Side-chain recognition of a Mut7-C RNase domain protein by a nanobody

The target was a Mut7-C RNase domain-containing protein from Pseudomonadota. Its binding site combined arginine-bearing helices, a short strand and several loops.

Target sequence: METKFLCDAMLARLARYLRAGGYDTALADSASADREVLRQAAVEGRWLITADRKIIEHKAARGRVVMLPHGSLDAQAEVLGKHFAMDWTGRAFSRCLLDNAPLSPVSEQAMDRVPLDVRQSGEAVMQCPSCQRIYWQGSHYRRMMGRLRRWQGAEK

Starting nanobody: QVQLVESGGGLVQAGGSLRLSCAASGFDISVWRMEWYRQAPGKEREGVAVISKSGHGTRYADSVKGRFTISRDNAKNTVYLQMNSLKPEDTAVYYCNVPDIKGSGDEFDYWGQGTQVTVSA

Folding the sequences together gives this model.
């Protein structure tokens, strides 16, 4: 996956879905000024994803910025699909939703934190090597995957 | 047992003010960014405001800039939303949000019952 994103601070939920889809996605610090957010995107080679019209008026916003509608994740995903060749499902849940790190298979030491029925099911359990958060196919995973599949299917 | 309890909603006339509170338990908000969302009937939840863990970085949706102020009191483990110059379009259930901090992959969109804000013309 070659496209990398930087979401503005108000787009934390979208950033989590982009990460859930396997995209390298940074979330801007809410303390950062617009110029600093634009500089971060440029330095890190990221498309800036924003719903803030003021930020696109900066001369530093030349090039790699995508303006999104407010509110609806589905509408935002639709706009992203028009700008990029999105693959929402092929690498789903390969990145940590919280800190963007690539996931690894859960360590043996961390298996005690996995519910017994999940351990016994044989399903894949993933772990963030940075923050140690554990991921498996629970109700949250299924809700997010349902949305990613709808986005992938380009529903009408 | 992470818990967020929103309060302070009510019925208010346009132009009025309300202050919402989000009391957190089961975790320490001081190390997390905190967010307010709202959901009007028949609409998807939308982000309203975000505050950094230090309290110094705040951002707002364009529709509420200049009218709403997010703040935090880490000693009380509580986040606030001061809403001024309220408009009928601000009518919604308001929720606060934090990522799941329990080390489980299953919960990061914890939503309590929320608090209803109704703004009459």
């Amino acid at each position: 996956m070659e496209t990398k994103f930087l979401c503005d601070a108000m787009l934390a939920r979208l950033a989590r879905y982009l990460r859930a889809g396997g995209y390298d996605t940074a979330l801007a610090d809410s303390a950062s000024a617009d110029r600093e957010v634009l500089r971060q995107a440029a330095v890190e080679g990221r498309w800036l994803i924003t719903a803030d019209r003021k930020i696109i008026e900066h001369k530093a916003a030349r090039g790699r910025v995508v303006m999104l509608p407010h509110g609806s994740l589905d509408a935002q995903a639709e706009v992203l699909g028009k700008h990029f060749a999105m693959d929402w499902t092929g690498r789903a849940f390969s990145r940590c939703l919280l800190d963007n790190a690539p996931l690894s298979p859960v360590s043996e030491q961390a298996m005690d934190r996995v519910p017994l029925d999940v351990r016994q099911s044989g399903e894949a359990v993933m772990q963030c090597p940075s923050c140690q958060r554990i991921y498996w196919q629970g109700s949250h995973y299924r809700r997010m995957m349902g949305r990613l599949r709808r986005w992938q299917g380009a529903e009408k | 047992q992470v818990q967020l309890v929103e309060s302070g909603g009510g019925l208010v006339q346009a132009g009025g003010s309300l202050r919402l509170s989000c009391a957190a338990s089961g975790f320490d908000i001081s190390v997390w960014r905190m967010e307010w969302y709202r959901q009007a009937p028949g609409k998807e939840r939308e982000g309203v405001a975000v505050i950094s863990k230090s309290g110094h970085g705040t951002r707002y949706a364009d529709s509420v800039k200049g009218r709403f102020t997010i703040s935090r009191d880490n000693a009380k483990n509580t986040v606030y939303l001061q809403m001024n110059s309220l408009k009928p379009e601000d009518t919604a259930v308001y929720y606060c949000n934090v990522p799941d901090i329990k080390g489980s992959g299953d919960e990061f969109d914890y939503w309590g019952q929320g608090t209803q804000v109704t703004v009459s013309a």

Both chains are numbered sequentially, without an antibody numbering scheme. Nothing was measured experimentally: all structures and changes in binding were model predictions. Each candidate carried substitutions in the nanobody and was compared with the baseline, the best design up to that point.

(1) Ala49Trp in the framework, with Asn97Gln in CDR3, made the modelled interaction much weaker. The original residues had only grazed the target's Met10 and Arg16, respectively. No reliable pose emerged, so the loss could not be traced to either substitution.

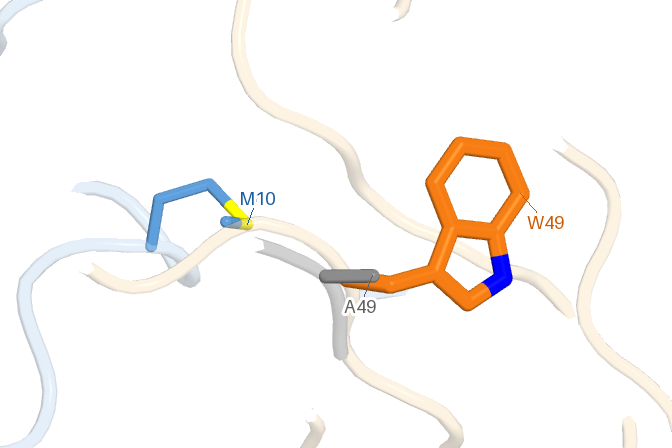
Ala49Trp beside target Met10, with the old side chain gray, the new one orange and target residues blue, as in all close-ups. Dashes in these pictures mark polar contacts in a single prediction; the text follows the consensus of the predictions, so the two can differ.

(2) Framework Gly47Arg and CDR3 Glu107Thr together weakened the modelled interaction greatly. Gly47 had lain at the edge of target Met10, while the Glu107 backbone had hydrogen-bonded to target Arg133. The candidate could not be placed with confidence, leaving the cause unresolved.

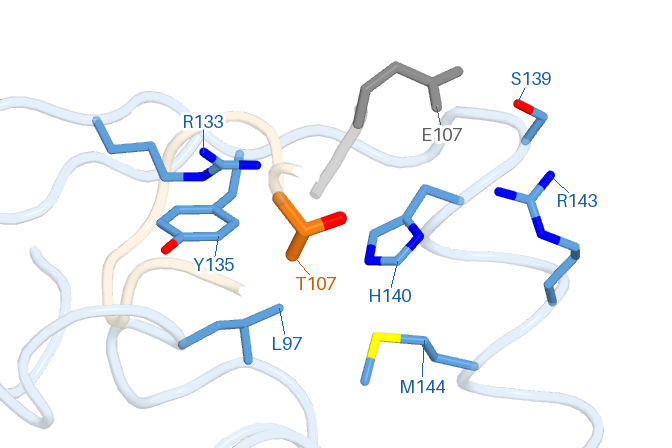
Glu107Thr laid onto the earlier pose, near target Arg133, Ser139 and His140.

(3) Phe108Glu in CDR3 left the modelled interaction essentially unchanged, and the baseline stood. The ring had packed against the target's Arg16, Leu97, His140 and Met144, whereas glutamate retained only His140. These contacts did not explain the even result.

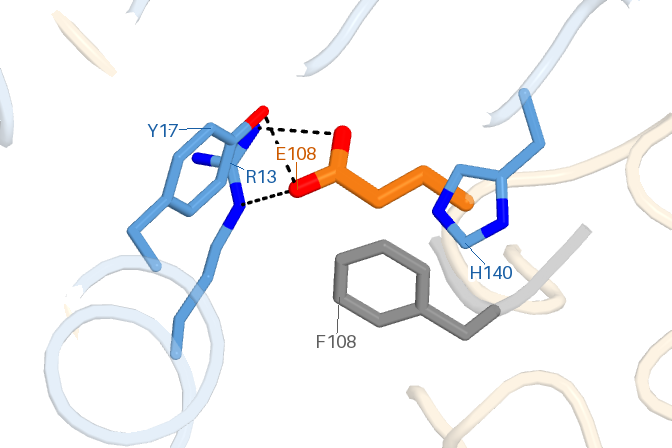
Phe108Glu with target Arg13, Tyr17 and His140, the old binder laid onto the new pose.

(4) With Ala49Phe alone, the modelled interaction became much weaker. Phenylalanine touched target Met10 as lightly as alanine had, but nanobody Val50 lost its packing on target Ala9, and Arg59 its hydrogen bond to the target's Ser30 backbone. A large ring here, whether phenylalanine or tryptophan, probably disturbed the framework supporting CDR2.

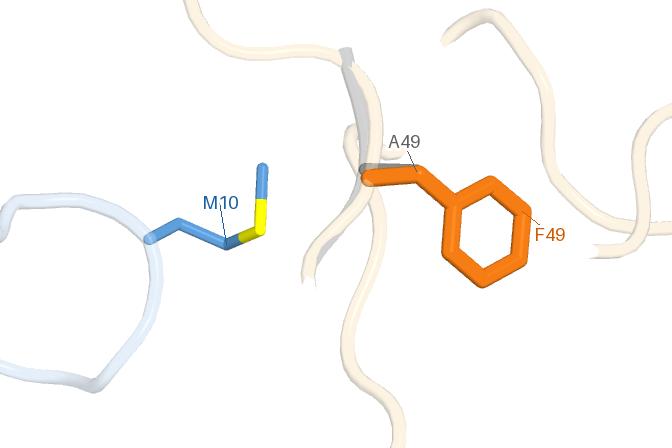
Ala49Phe beside target Met10.

(5) Glu107Gln strengthened the modelled interaction and entered the baseline. Glutamine preserved the backbone hydrogen bond to target Arg133 and added packing on target His140, while neighbouring Phe108 gained contact with the target's Phe93 and Tyr141. A neutral side chain of the same length apparently let CDR3 settle more closely against this surface.

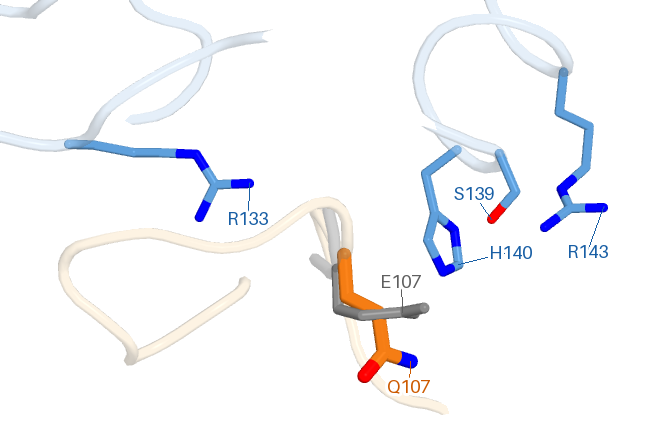
Glu107Gln among target Arg133, Ser139, His140 and Arg143.

(6) Pro99Gln and Asp109Glu, both in CDR3, gave a stronger modelled interaction and were carried forward. Position 99 exchanged packing on target Leu98 for packing on target Arg16. Asp109 had formed a salt bridge with Arg16 alone in the baseline, whereas Glu109 paired with both Arg13 and Arg16, and nanobody Trp111 gained packing on Arg13. The longer acid plausibly spanned the arginines better, although neither substitution was tested alone.

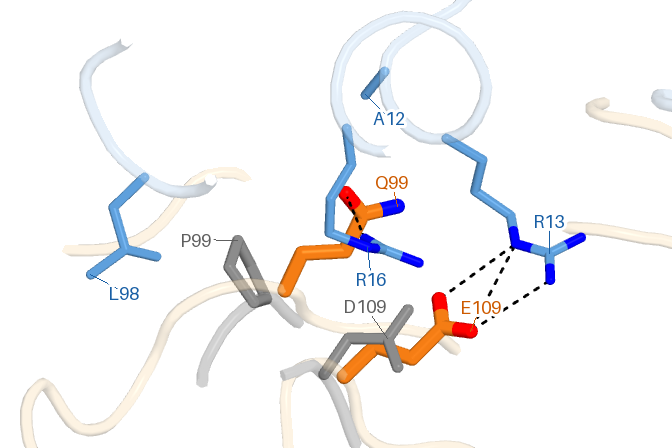
Pro99Gln and Asp109Glu near target Ala12, Arg13, Arg16 and Leu98.

(7) When Asn97Gln was paired with Asp106Glu in CDR3, the modelled interaction grew stronger, and both joined the baseline. Gln97 merely brushed target Arg16. Glu106 kept the hydrogen bonds to target Ser139 but gave up packing on Gly138 and His140. Farther away, nanobody Glu44 and Arg59 regained hydrogen bonds to the target's Leu73 and Ser30 backbones. The benefit may have come from this wider adjustment, since the local contacts did not account for it.

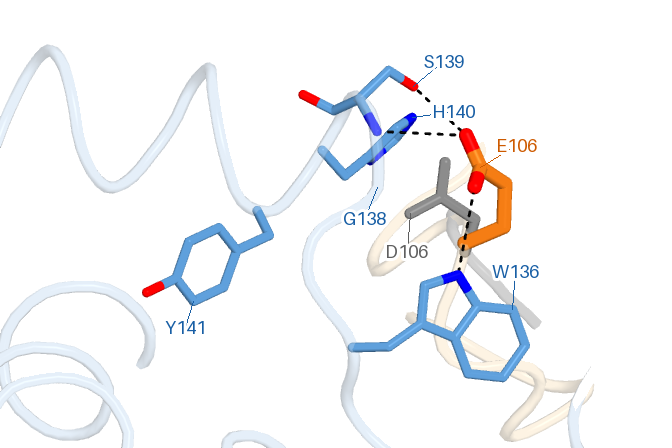
Asp106Glu beside target Trp136, Gly138, Ser139, His140 and Tyr141.

(8) Phe108Ile weakened the modelled interaction. By this stage the ring packed against the target's Phe93, Leu97, Tyr135, His140, Tyr141 and Met144, and its backbone hydrogen-bonded to His140. Isoleucine kept only the packing on Leu97 and His140. The ring's breadth seemed to matter more in this closer fit than when glutamate had replaced it.

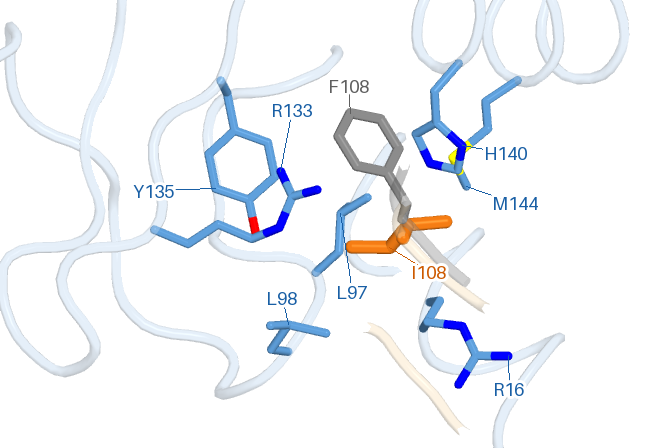
Phe108Ile among target Leu97, Tyr135, His140 and Met144.

(9) Ile51Trp in CDR2 produced a much weaker modelled interaction. Neither residue made steady contact with the target, yet nanobody Glu46 and Asp62 lost their packing on target Gly71 and His70, and Asp100 its backbone hydrogen bond to Arg133. The bulky indole probably acted indirectly, by distorting the nanobody.

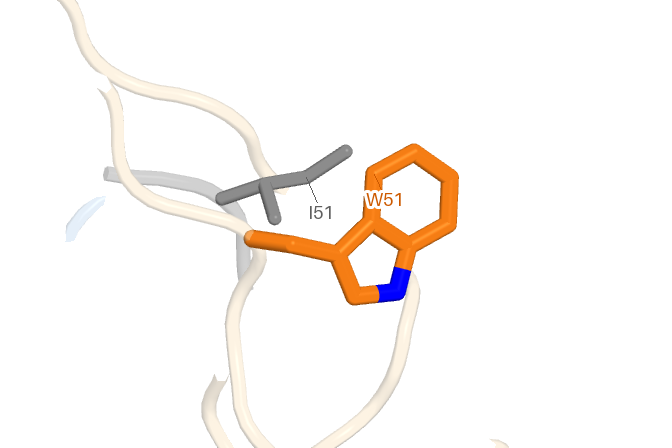
Ile51Trp, with no target residue close enough to be drawn.

(10) After Ser104Asn and Gly105Tyr in CDR3, the modelled interaction was far weaker. Position 104 remained peripheral. Gly105 and Gly103 had both formed backbone hydrogen bonds with the backbone of target Ile134, and both bonds disappeared, while Tyr105 only skimmed Ile134 and Trp136. The pair apparently disrupted the loop's fit along the target strand.

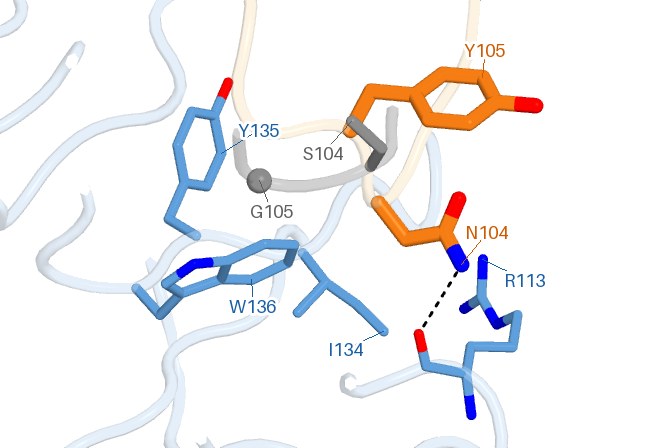
Gly105Tyr and Ser104Asn near target Arg113, Ile134, Tyr135 and Trp136.

(11) Gly105Arg with Glu109Ser sharply weakened the modelled interaction. The substitutions removed both the glycine that had bonded to target Ile134 and the acid that had bridged target Arg13 and Arg16. Added positive charge may also have been unwelcome on this basic surface, but there was no dependable pose to examine.

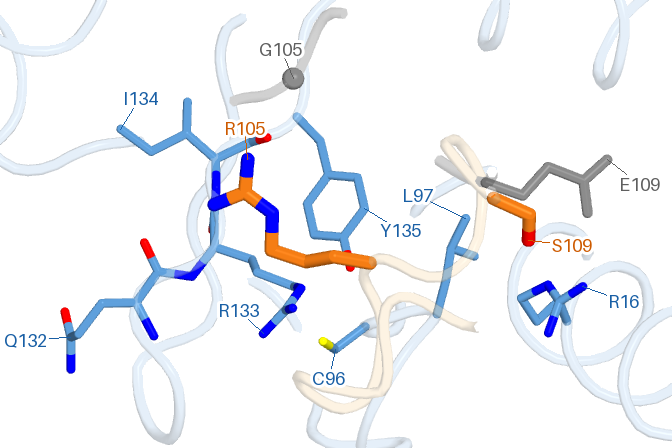
Gly105Arg and Glu109Ser laid onto the earlier pose, near target Arg16, Arg133 and Ile134.

(12) Combining Asp100Thr and Gly105Lys in CDR3 left the modelled interaction much weaker. Threonine lost the salt bridge and backbone hydrogen bond that Asp100 had made with target Arg133. Lysine found hydrogen bonds to target Arg113 and Arg133 and packed on Trp136, but neither it nor Gly103 held Ile134. The new contacts apparently could not replace the old arrangement.

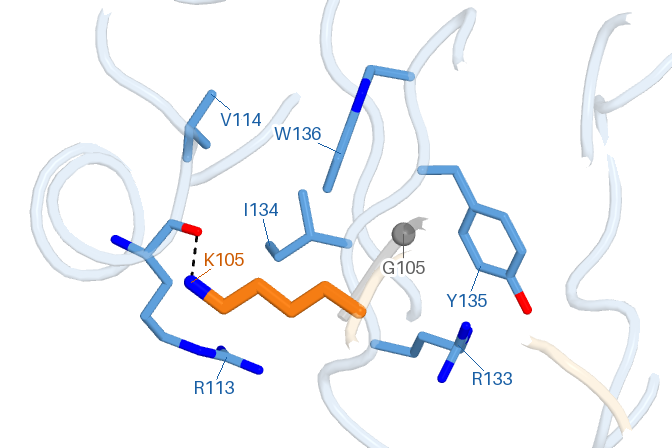
Gly105Lys near target Arg113, Arg133, Ile134 and Trp136.

(13) The candidate bearing framework Glu46Arg and Gly105Asp showed a far weaker modelled interaction. Arg46 packed on target Gly71, as glutamate had. Asp105 lost the backbone bond to target Ile134 and formed no salt bridge with nearby Arg133. Trouble at position 105 thus seemed unrelated to the sign of the charge, though the reversal at 46 may have contributed.

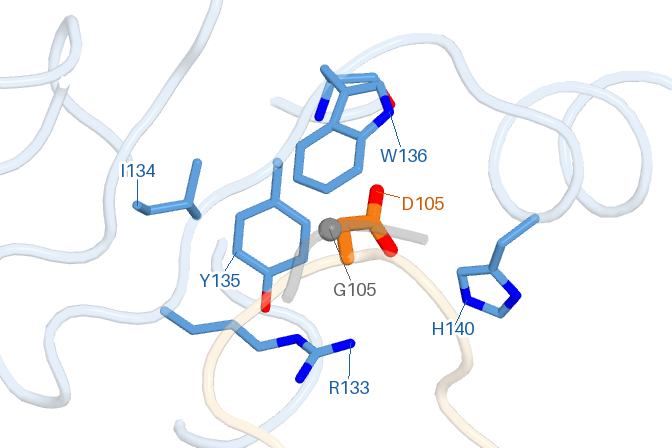
Gly105Asp beside target Arg133, Ile134, Tyr135 and Trp136.

(14) Ser52Gly in CDR2, together with Asp100Ala, greatly weakened the modelled interaction. Ser52 had made only glancing contact with target Ser30, whereas Asp100 had formed a salt bridge with target Arg133. Loss of that charge was a plausible cause, but the pose was too uncertain to separate the two effects.

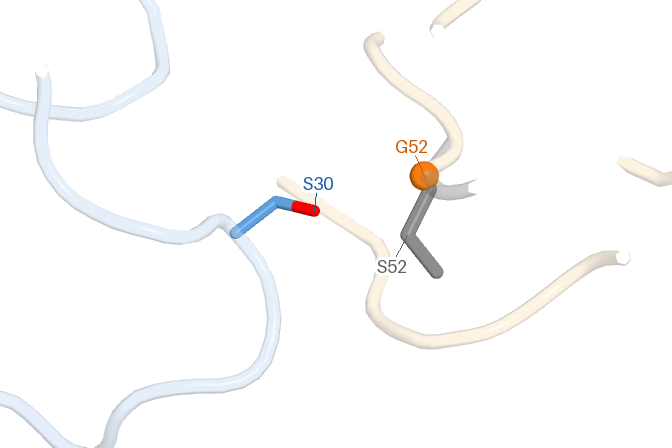
Ser52Gly laid onto the earlier pose, beside target Ser30.

(15) The substitution Phe108Asn made the modelled interaction weaker. Asparagine still met the target's Leu97, His140 and Met144 but not Phe93, Tyr135 or Tyr141, and nanobody Glu106 lost its hydrogen bonds to target Ser139. A small amide was presumably a poor match for this broad, aromatic patch.

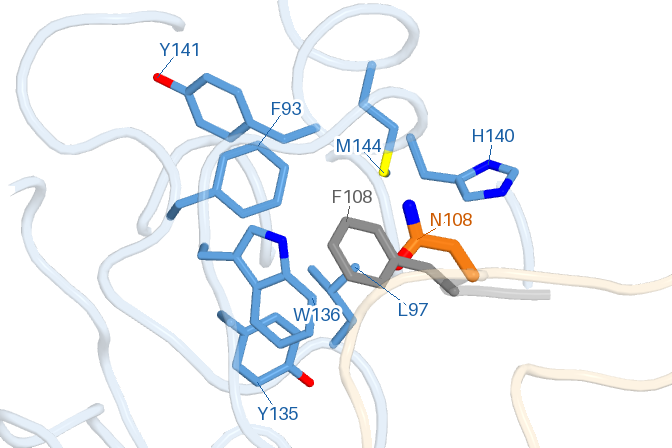
Phe108Asn among target Phe93, Leu97, Tyr135, His140, Tyr141 and Met144.

(16) With Gly105Ser, the modelled interaction weakened. Serine preserved the backbone bond to target Ile134 and added hydrogen bonds and packing along Ile134, Tyr135 and Trp136. However, nanobody Glu106 released target Ser139, and Phe108 lost its backbone bond to His140. Even a small side chain seemed to shift the loop, trading contacts downstream for local ones.

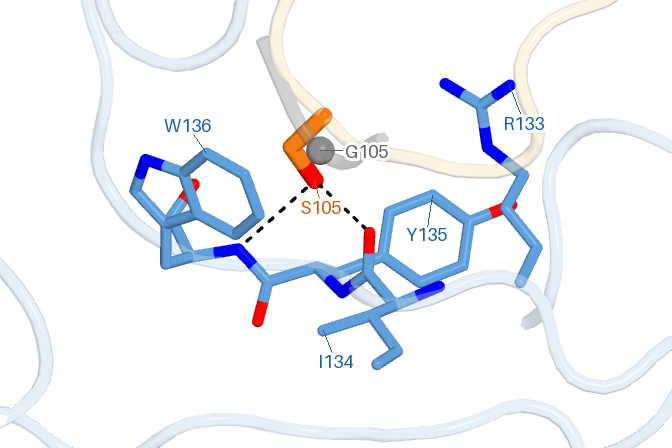
Gly105Ser beside target Arg133, Ile134, Tyr135 and Trp136.

(17) Ser104Gly and Phe108Val yielded a weaker modelled interaction. Position 104 stayed marginal, while valine reached the target's Leu97, His140 and Met144 but missed Phe93, Tyr135 and Tyr141. Nanobody Gly105 also lost its bond to target Ile134. Reduced packing and a looser loop could each have contributed.

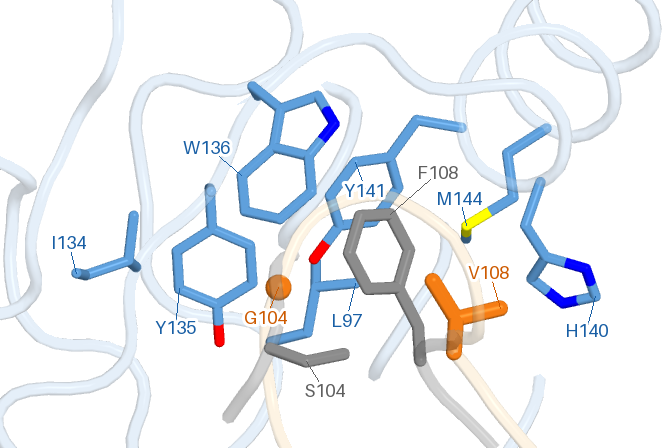
Phe108Val and Ser104Gly near target Leu97, Ile134, Trp136, His140 and Met144.

(18) Asp100Asn with Phe108Leu weakened the modelled interaction. Asparagine kept the backbone hydrogen bond to target Arg133 but could not form the salt bridge. Leucine packed on the target's Leu97, Tyr135 and His140, falling short of Phe93, Tyr141 and Met144. Both substitutions gave up contacts, and their shares of the loss were unresolved.

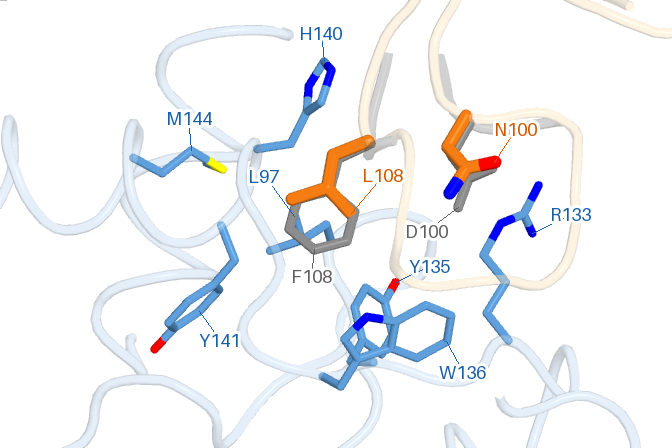
Phe108Leu and Asp100Asn near target Leu97, Arg133, Tyr135 and His140.

The best design was candidate 7, which carried Asn97Gln, Pro99Gln, Asp106Glu, Glu107Gln and Asp109Glu. Its modelled interaction was much stronger than that of the starting nanobody, and its interface was predicted with confidence.

Final nanobody: QVQLVESGGGLVQAGGSLRLSCAASGFDISVWRMEWYRQAPGKEREGVAVISKSGHGTRYADSVKGRFTISRDNAKNTVYLQMNSLKPEDTAVYYCQVQDIKGSGEQFEYWGQGTQVTVSA

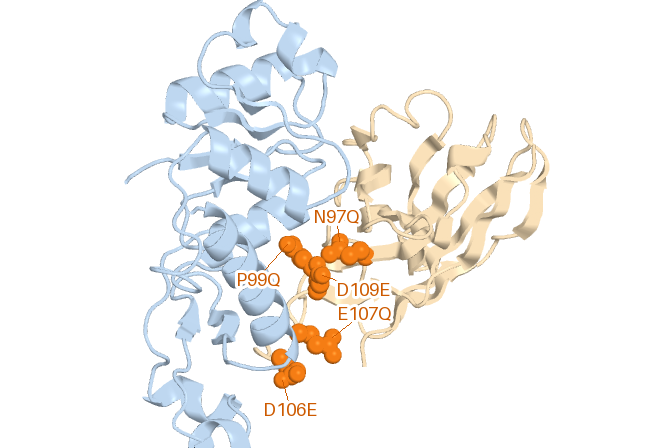
The final complex, with the target pale blue, the nanobody pale orange and side chains differing from the start as orange spheres.

The predictions favored an interface led by CDR3. They preferred acids at nanobody position 100, facing target Arg133, and at 109, facing Arg13 and Arg16, although these were only ever changed in pairs of substitutions. Glycines at 103 and 105 laid the backbone against target Ile134, Glu106 hydrogen-bonded to Ser139, and neutral Gln107 packed on His140. Once the loop had settled, phenylalanine at 108 best covered the target patch formed by Phe93, Leu97, Tyr135, His140, Tyr141 and Met144. Outside CDR3, nanobody Arg59 paired with target Asp34, Val50 packed on Met10, and Glu44 hydrogen-bonded to Ser72, though none of these three was varied. The predictions disfavored large aromatic residues at nanobody positions 49 and 51, every side chain tried at 105, and smaller replacements for the settled Phe108.